User: The target is a DUF192 domain-containing protein from Alphaproteobacteria.

Target sequence: MEERDVTVVTDDGEQHRFTVEVASTPEQQRRGMMFRESLAPDRGMIFIYEEERVASFWMRNTYIPLDMIFVRADGTIARIAENTIPLSETPYSSLEPVTIVFEIAGGRAAELGIEEGDRLVL

Starting minibinder: SLKNLSEEDKKKIFNLPMAYPAEEGVALLEVLLSMATLEDKKRIQAFFERRRDQAVSGYEREFISELIKAVKKAIEEMGQ

Predicted complex (target, then binder):
Amino acid sequence: MEERDVTVVTDDGEQHRFTVEVASTPEQQRRGMMFRESLAPDRGMIFIYEEERVASFWMRNTYIPLDMIFVRADGTIARIAENTIPLSETPYSSLEPVTIVFEIAGGRAAELGIEEGDRLVL
Amino acid sequence: SLKNLSEEDKKKIFNLPMAYPAEEGVALLEVLLSMATLEDKKRIQAFFERRRDQAVSGYEREFISELIKAVKKAIEEMGQ
């Protein structure tokens, strides 16, 4: 799976770098973080839509809690679903159109002070 | 008659992949399909198939697949 660096820039100017896997094929997108036993604090995964749309993601077969960060086309964070429940098949929604879903270890957004309105730079 | 499907009901159907919880979306679709013409059902199927090809999450793909299954069943029932 392809990897790349991304950076979250908070409104006070702090920068938090992550090395993410890019889920680009249908199989990679279906699997996501499924079956993983751990996720390092500076690691994550991104899913990219070609056009803005409301995103809905679940925790099927996902053993580790995640922070799901929904990012608008302009790069601003629209919503964060923090500490998603392992194995839950109830979807988490962006509630508004987004182009990126950015998944990191559950609790990391709070730990780093990452909030709605911050920017994700690819 | 199926020609009486309101513009709002049409919008609800076309927004189902993005707007409703999965457990309720198929039931709503089945009600609205009962009022749709065969031609409209085919248009709805084609739209959902395109949205499934564009889906990113596994949840989205499975939900849209259930919507497509419901439309195909409704079309098949009209042919009987």
């Amino acid at each position: 799976m392809e990897e790349r660096d991304v950076t979250v820039v908070t409104d006070d100017g702090e920068q938090h770098r992550f090395t993410v896997e890019v889920a680009s094929t249908p199989e990679q997108q279906r699997r996501g973080m499924m079956f993983r036993e751990s996720l390092a604090p500076d690691r994550g995964m991104i899913f990219i839509y070609e056009e803005e749309r409301v995103a809905s993601f679940w925790m099927r077969n996902t053993y580790i809690p995640l922070d799901m960060i929904f990012v608008r086309a302009d790069g601003t964070i629209a919503r964060i679903a923090e500490n998603t429940i392992p194995l839950s098949e109830t979807p988490y929604s962006s509630l508004e159109p987004v182009t990126i879903v950015f998944e990191i270890a559950g609790g990391r957004a709070a730990e780093l002070g990452i909030e709605e309105g911050d920017r994700l730079v690819l | 008659s199926l020609k009486n499907l309101s513009e709002e009901d049409k919008k609800k159907i076309f927004n189902l992949p993005m707007a409703y919880p999965a457990e309720e979306g198929v039931a709503l679709l089945e009600v609205l399909l009962s009022m749709a013409t065969l031609e409209d059902k085919k248009r709805i199927q084609a739209f959902f198939e395109r949205r499934r090809d564009q889906a990113v999450s596994g949840y989205e793909r499975e939900f849209i697949s259930e919507l497509i299954k419901a439309v195909k069943k409704a079309i098949e029932e009209m042919g009987q």

All structures, and the effect of every sequence change, are computed predictions rather than measurements.

What does the binder replacement R61->Y do?

Advisor: With R61->Y, predicted affinity rises. In binder helix 4, R61 lies against target P26 and hydrogen-bonds to Q29, but it also brings a positive charge close to target R30. The tyrosine gives up the first two contacts and rests against R30, so the gain probably comes from trading repulsion for packing. This variant becomes the template, the design on which new replacements are made.

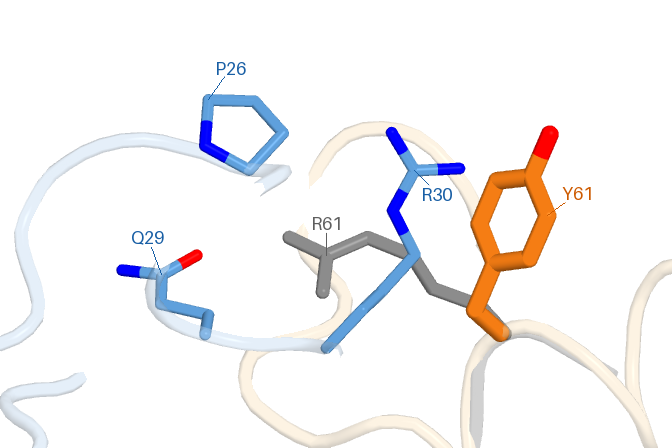
R61->Y beside target P26, Q29 and R30, with the old side chain gray, the new one orange and target residues blue. Throughout, dashed lines are the polar contacts of just the one model drawn; the discussion ignores those that don't recur across predictions.

User: What about R51->D, Y59->R and E60->Y together?

Advisor: The modelled interface deteriorates sharply, and the binder has no reliable placement. In the template, binder R51 lies against target R53, binder Y59 against target S56, W58 and P91, and binder E60 hydrogen-bonds to target Y49 and the S56 backbone. All three change at once, so the loss cannot be assigned to any one. The template stays.

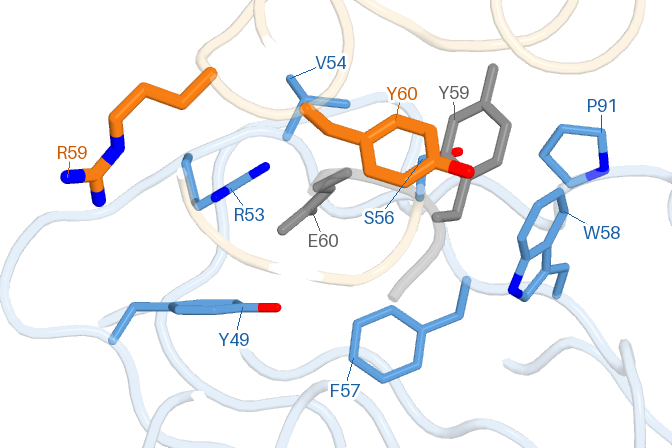
E60->Y and Y59->R, with target Y49, S56, W58 and P91.

User: How does the combination of S57->D, Y59->V and E60->L fare?

Advisor: It is a far poorer predicted binder, with no settled position on the target. Binder S57, in the loop before helix 4, shares with E60 the job of hydrogen-bonding to the target's S56 backbone. Leucine's side chain cannot make such bonds, aspartate adds a charge, and valine offers less surface than tyrosine. Any of these could contribute.

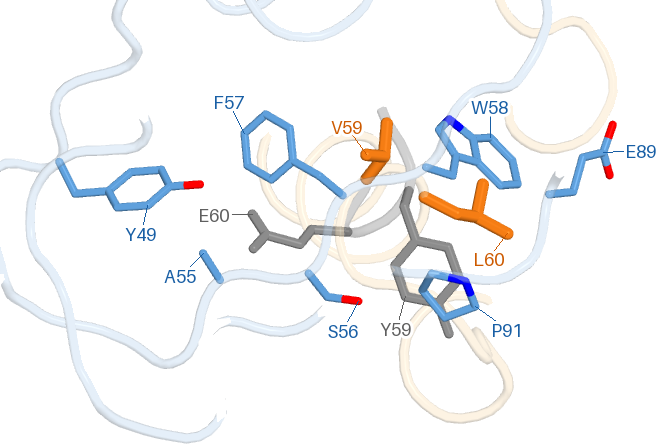
Y59->V and E60->L, with target Y49, S56, W58 and P91.

User: And E60->Q alone?

Advisor: E60->Q is predicted to diminish binding greatly, leaving the binder's placement uncertain. Glutamine is about the size of glutamate, but it is neutral and swaps one hydrogen-bond acceptor for a donor. That suggests the target's Y49 hydroxyl and S56 backbone need a carboxylate that can accept bonds from both.

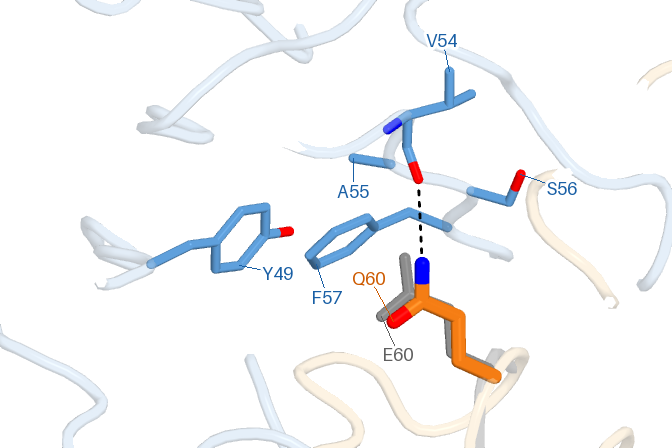
E60->Q, with target Y49, A55 and S56.

User: What happens with V56->Y, S57->R and E60->Q?

Advisor: Predicted affinity falls steeply, and no dependable complex emerges. In the template, binder V56 nestles against target F47 and Y49, and binder S57 against target F57. Larger side chains may crowd this loop, but E60->Q is very damaging alone, so their own effect is unknown.

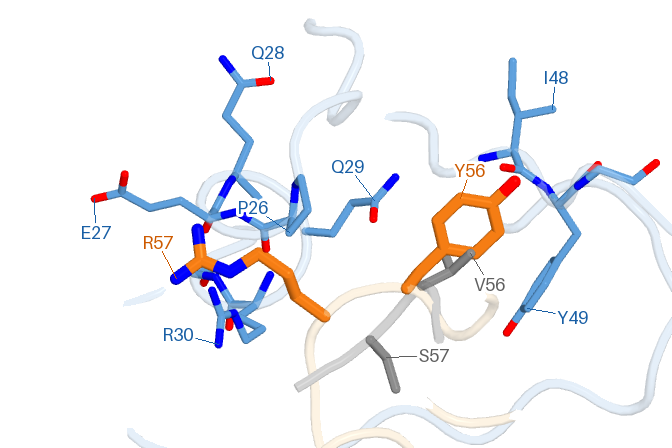
S57->R and V56->Y near target Q29, R30 and Y49, with the variant laid onto the template's pose.

User: And V56->N, Y59->I and E60->K?

Advisor: This variant is a much poorer predicted binder and cannot be placed with confidence. Lysine reverses the charge facing target Y49 and S56, asparagine makes a hydrophobic contact polar, and isoleucine removes the ring beside target W58. The charge reversal is a plausible cause, though it is not isolated here.

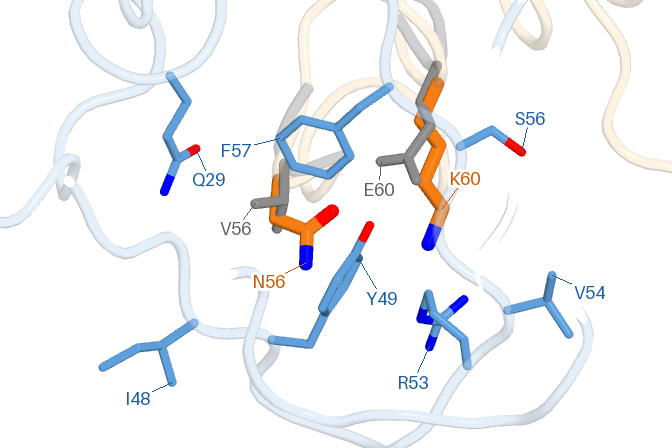
E60->K and V56->N near target Q29, Y49 and S56, with the variant superposed on the template's pose.

User: What does E60->I do by itself?

Advisor: The modelled interface deteriorates severely, with no trustworthy docking. Binder E60 both touches and hydrogen-bonds to target Y49 and S56. Isoleucine could offer only the nonpolar contact, which apparently cannot stand in for those bonds. The template still carries R61->Y alone.

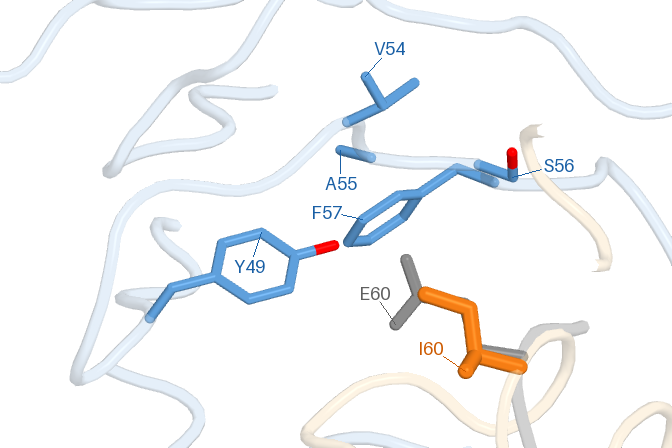
E60->I near target Y49 and S56, with the variant laid onto the template's pose.

User: How about R51->Y?

Advisor: R51->Y is predicted to boost binding strongly. In binder helix 3, R51 presses against target R53, positive charge beside positive charge. Tyrosine keeps that contact without the repulsion and also reaches target E51.

Binder helix 1 joins in as well: F14 meets target R53, and N15 lies against target V54 and hydrogen-bonds to its backbone. Binder Y61 loses its contact with target R30, but the wider interface seems to outweigh that. This variant is the new template.

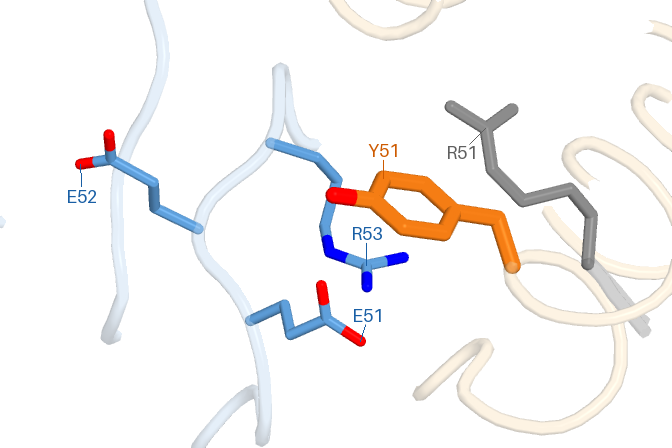
R51->Y, with target E51, E52 and R53.

User: What comes of A36->M, F47->L and R52->Y in the binder?

Advisor: Predicted affinity rises. Binder positions 36 and 47 have no lasting contact with the target before or after, while position 52 goes from none to grazing target R30. Elsewhere, the binder's M18 backbone gains a hydrogen bond to target S93, binder Y59 reaches target F57, and binder Q54 takes over from Y51 against target E51.

A small shift in how the binder sits may be responsible, but the direct contacts do not explain the gain or single out a replacement. All three enter the template.

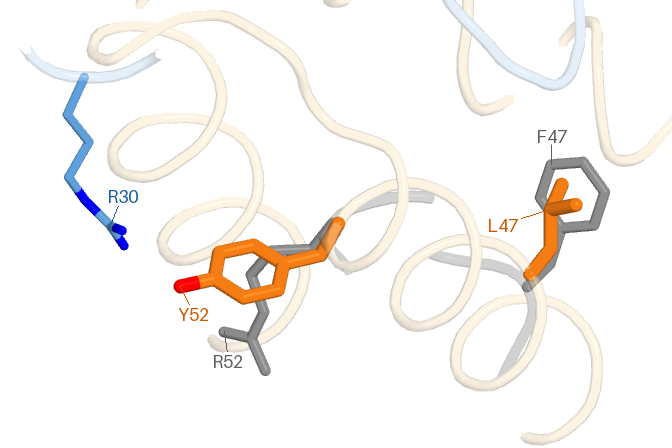
Binder R52->Y and F47->L, with target R30.

User: What is the effect of Y61->A?

Advisor: Y61->A makes a far poorer predicted binder. In the current template, Y61 lies across target P26 and R30 and hydrogen-bonds to Q29, whereas alanine only brushes R30. The recently gained contacts of binder M18, Q54 and Y59 also vanish, although a few others form. Being uncharged seems insufficient here: the side chain probably also needs the reach to cover this target helix.

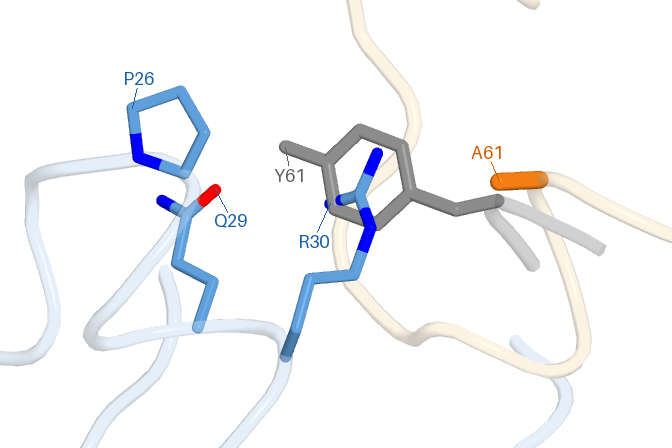
Y61->A, with target P26, Q29 and R30.

User: And N15->K?

Advisor: Predicted affinity falls a long way. Binder N15 touches target V54 and bonds to its backbone, but lysine finds no stable partner. Binder F14 also leaves target R53, and the salt bridge from binder R50 to target E51 breaks. A short, neutral amide probably fits this backbone better than a long, charged chain does.

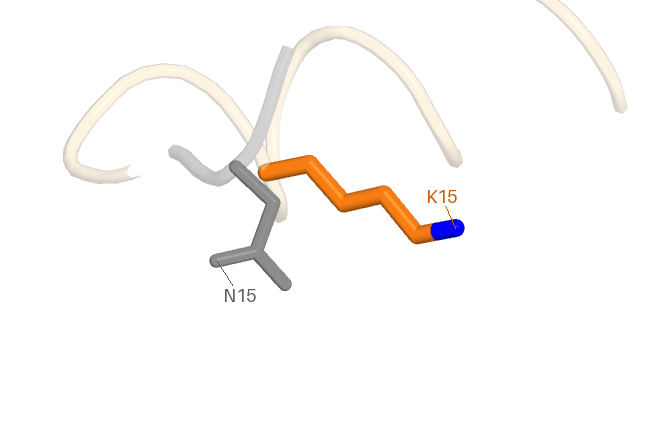
N15->K, with the old binder laid onto the new pose and no target residue close enough to draw.

User: What if Y51->R restores the original residue in this template?

Advisor: The modelled interface deteriorates markedly. Arginine again sits near the like charge of target R53, and binder F14 and N15 lose their hold on target R53 and V54. This mirrors R51->Y, supporting the idea that position 51 influences whether helix 1 can settle onto the target.

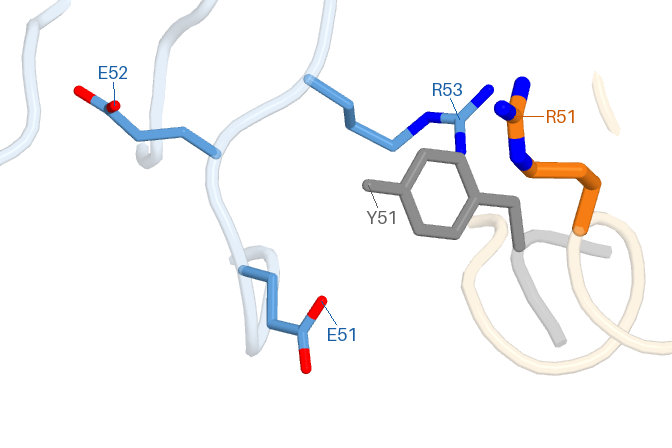
Y51->R, with target E51, E52 and R53.

User: How does Y59->W fare?

Advisor: Y59->W is predicted to diminish binding substantially. Tryptophan keeps the tyrosine's contacts with target S56, W58 and P91 but misses F57. Farther away, binder F14 and N15 separate from target R53 and V54. The larger ring may tilt the binder, so that a locally reasonable replacement costs contacts elsewhere.

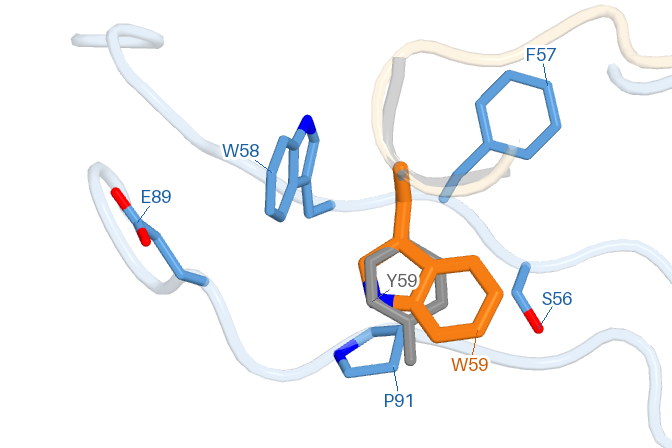
Y59->W, with target S56, F57, W58 and P91.

User: What about S57->A?

Advisor: Predicted affinity falls, though less than in the other losses so far. Alanine still touches target F57 but lacks the hydroxyl that bonds to the target's S56 backbone. Binder Y59 also loses its packing with target F57, and binder E60 its packing with target S56. The serine's bond may therefore help seat the start of helix 4.

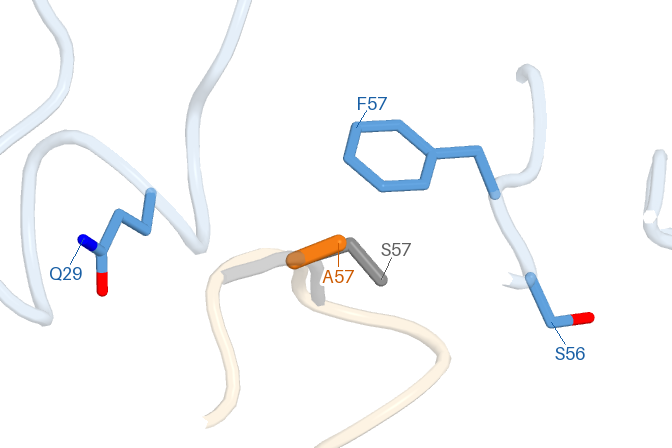
S57->A, with target Q29, S56 and F57.

User: And S57->I at the same position?

Advisor: S57->I gives a much poorer predicted binder, with no well-defined position on the target. Like alanine, isoleucine cannot supply the serine's hydrogen bond, but it also adds branched bulk. The difference between the two suggests there is little room beside target F57.

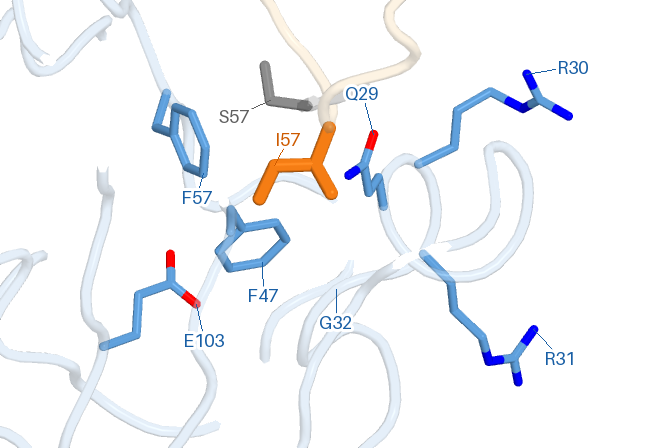
S57->I, with target Q29, R30, F47 and F57.

User: What does G58->P do?

Advisor: The modelled interface deteriorates greatly. At the start of binder helix 4, G58 only skims target Q29, R30 and W58. Proline makes fuller contact with target Q29, R30 and F57, yet binder N15 and M18 both come away from target V54. Its ring may act as a wedge or alter the backbone, adding local contact at the expense of helix 1.

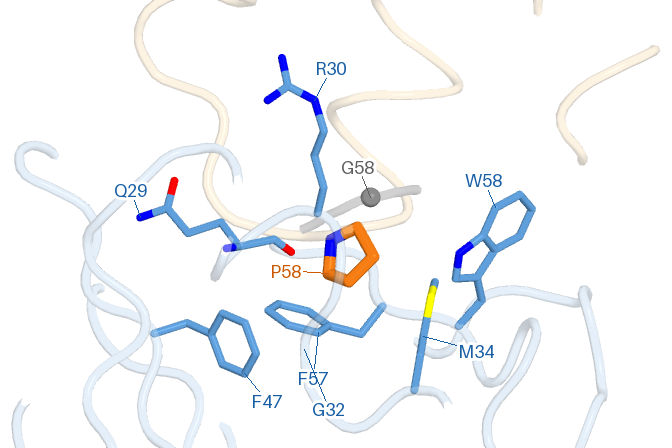
G58->P, with target Q29, R30, F57 and W58.

User: How about E60->M?

Advisor: Predicted affinity falls sharply, and the complex has no reliable geometry. Methionine is flexible and unbranched, but it cannot reproduce glutamate's hydrogen bonds to target Y49 and the S56 backbone. Together with the glutamine and isoleucine variants, this points to the carboxylate itself as the requirement.

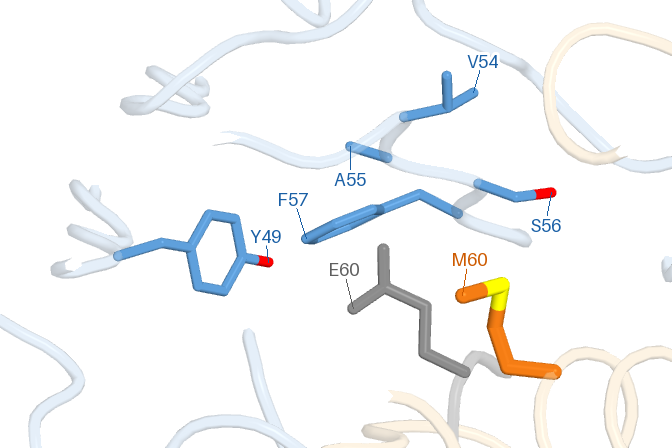
E60->M, with target Y49, A55 and S56.

User: And A55->I?

Advisor: A55->I is predicted to diminish binding heavily. In the binder loop, A55 makes only glancing contact with target Q29, and isoleucine adds equally faint contact with target Y49 and R53. Meanwhile, binder F14 and N15 lose target R53 and V54. The extra bulk plausibly nudges the binder out of position while gaining little packing of its own.

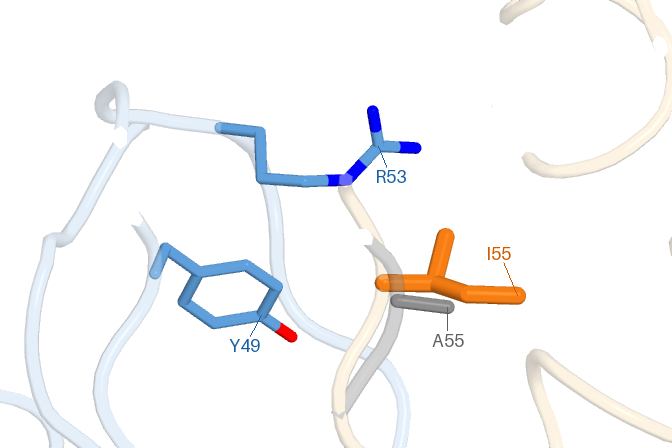
A55->I, with target Y49 and R53.

User: Which design is best overall?

Advisor: It is the template carrying R61->Y, R51->Y, A36->M, F47->L and R52->Y. It is a far better predicted binder than the starting design, and its interface is modelled with confidence.

Its sequence: SLKNLSEEDKKKIFNLPMAYPAEEGVALLEVLLSMMTLEDKKRIQALFERYYDQAVSGYEYEFISELIKAVKKAIEEMGQ

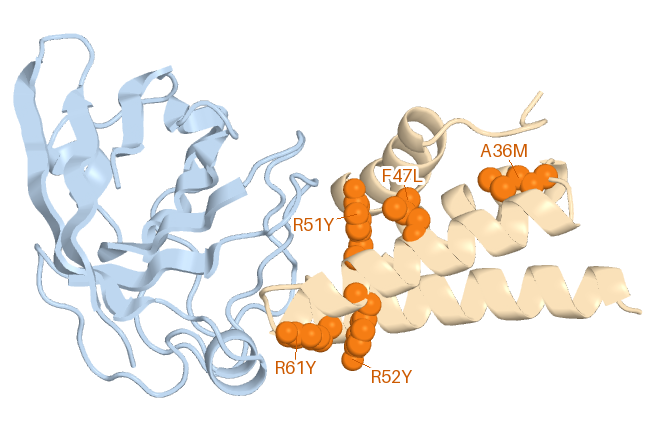
The whole final complex, with the target pale blue, the binder pale orange and side chains that differ from the start as orange spheres.

User: What does this target want from a binder?

Advisor: The predictions favor a polar anchor on the target's S56 backbone. It consists of glutamate at binder position 60, which also bonds to target Y49, and a small serine at binder position 57. Around it, binder V56 fits against target F47, Y49 and F57, and binder Y59 covers target F57, W58 and P91.

They also favor tyrosines at binder positions 51 and 61, where neutral rings can lie against target R53 and R30. Binder helix 1 extends the interface, with F14 on target R53, M18 on target V54, and the amide of N15 bonded to the V54 backbone. Salt bridges from binder R50 to target E51 and from binder E62 to target R60, plus hydrogen bonds from binder Q54, complete the modelled site, though no variant tests them.

On the binder, the predictions disfavor losing the carboxylate at 60 or the hydroxyl at 57, placing a positive charge at 15, 51 or 61, and shrinking 61 to alanine. They also disfavor extra bulk at 55, 57, 58 and 59, where a larger side chain appears to dislodge helix 1 or unsettle the whole complex.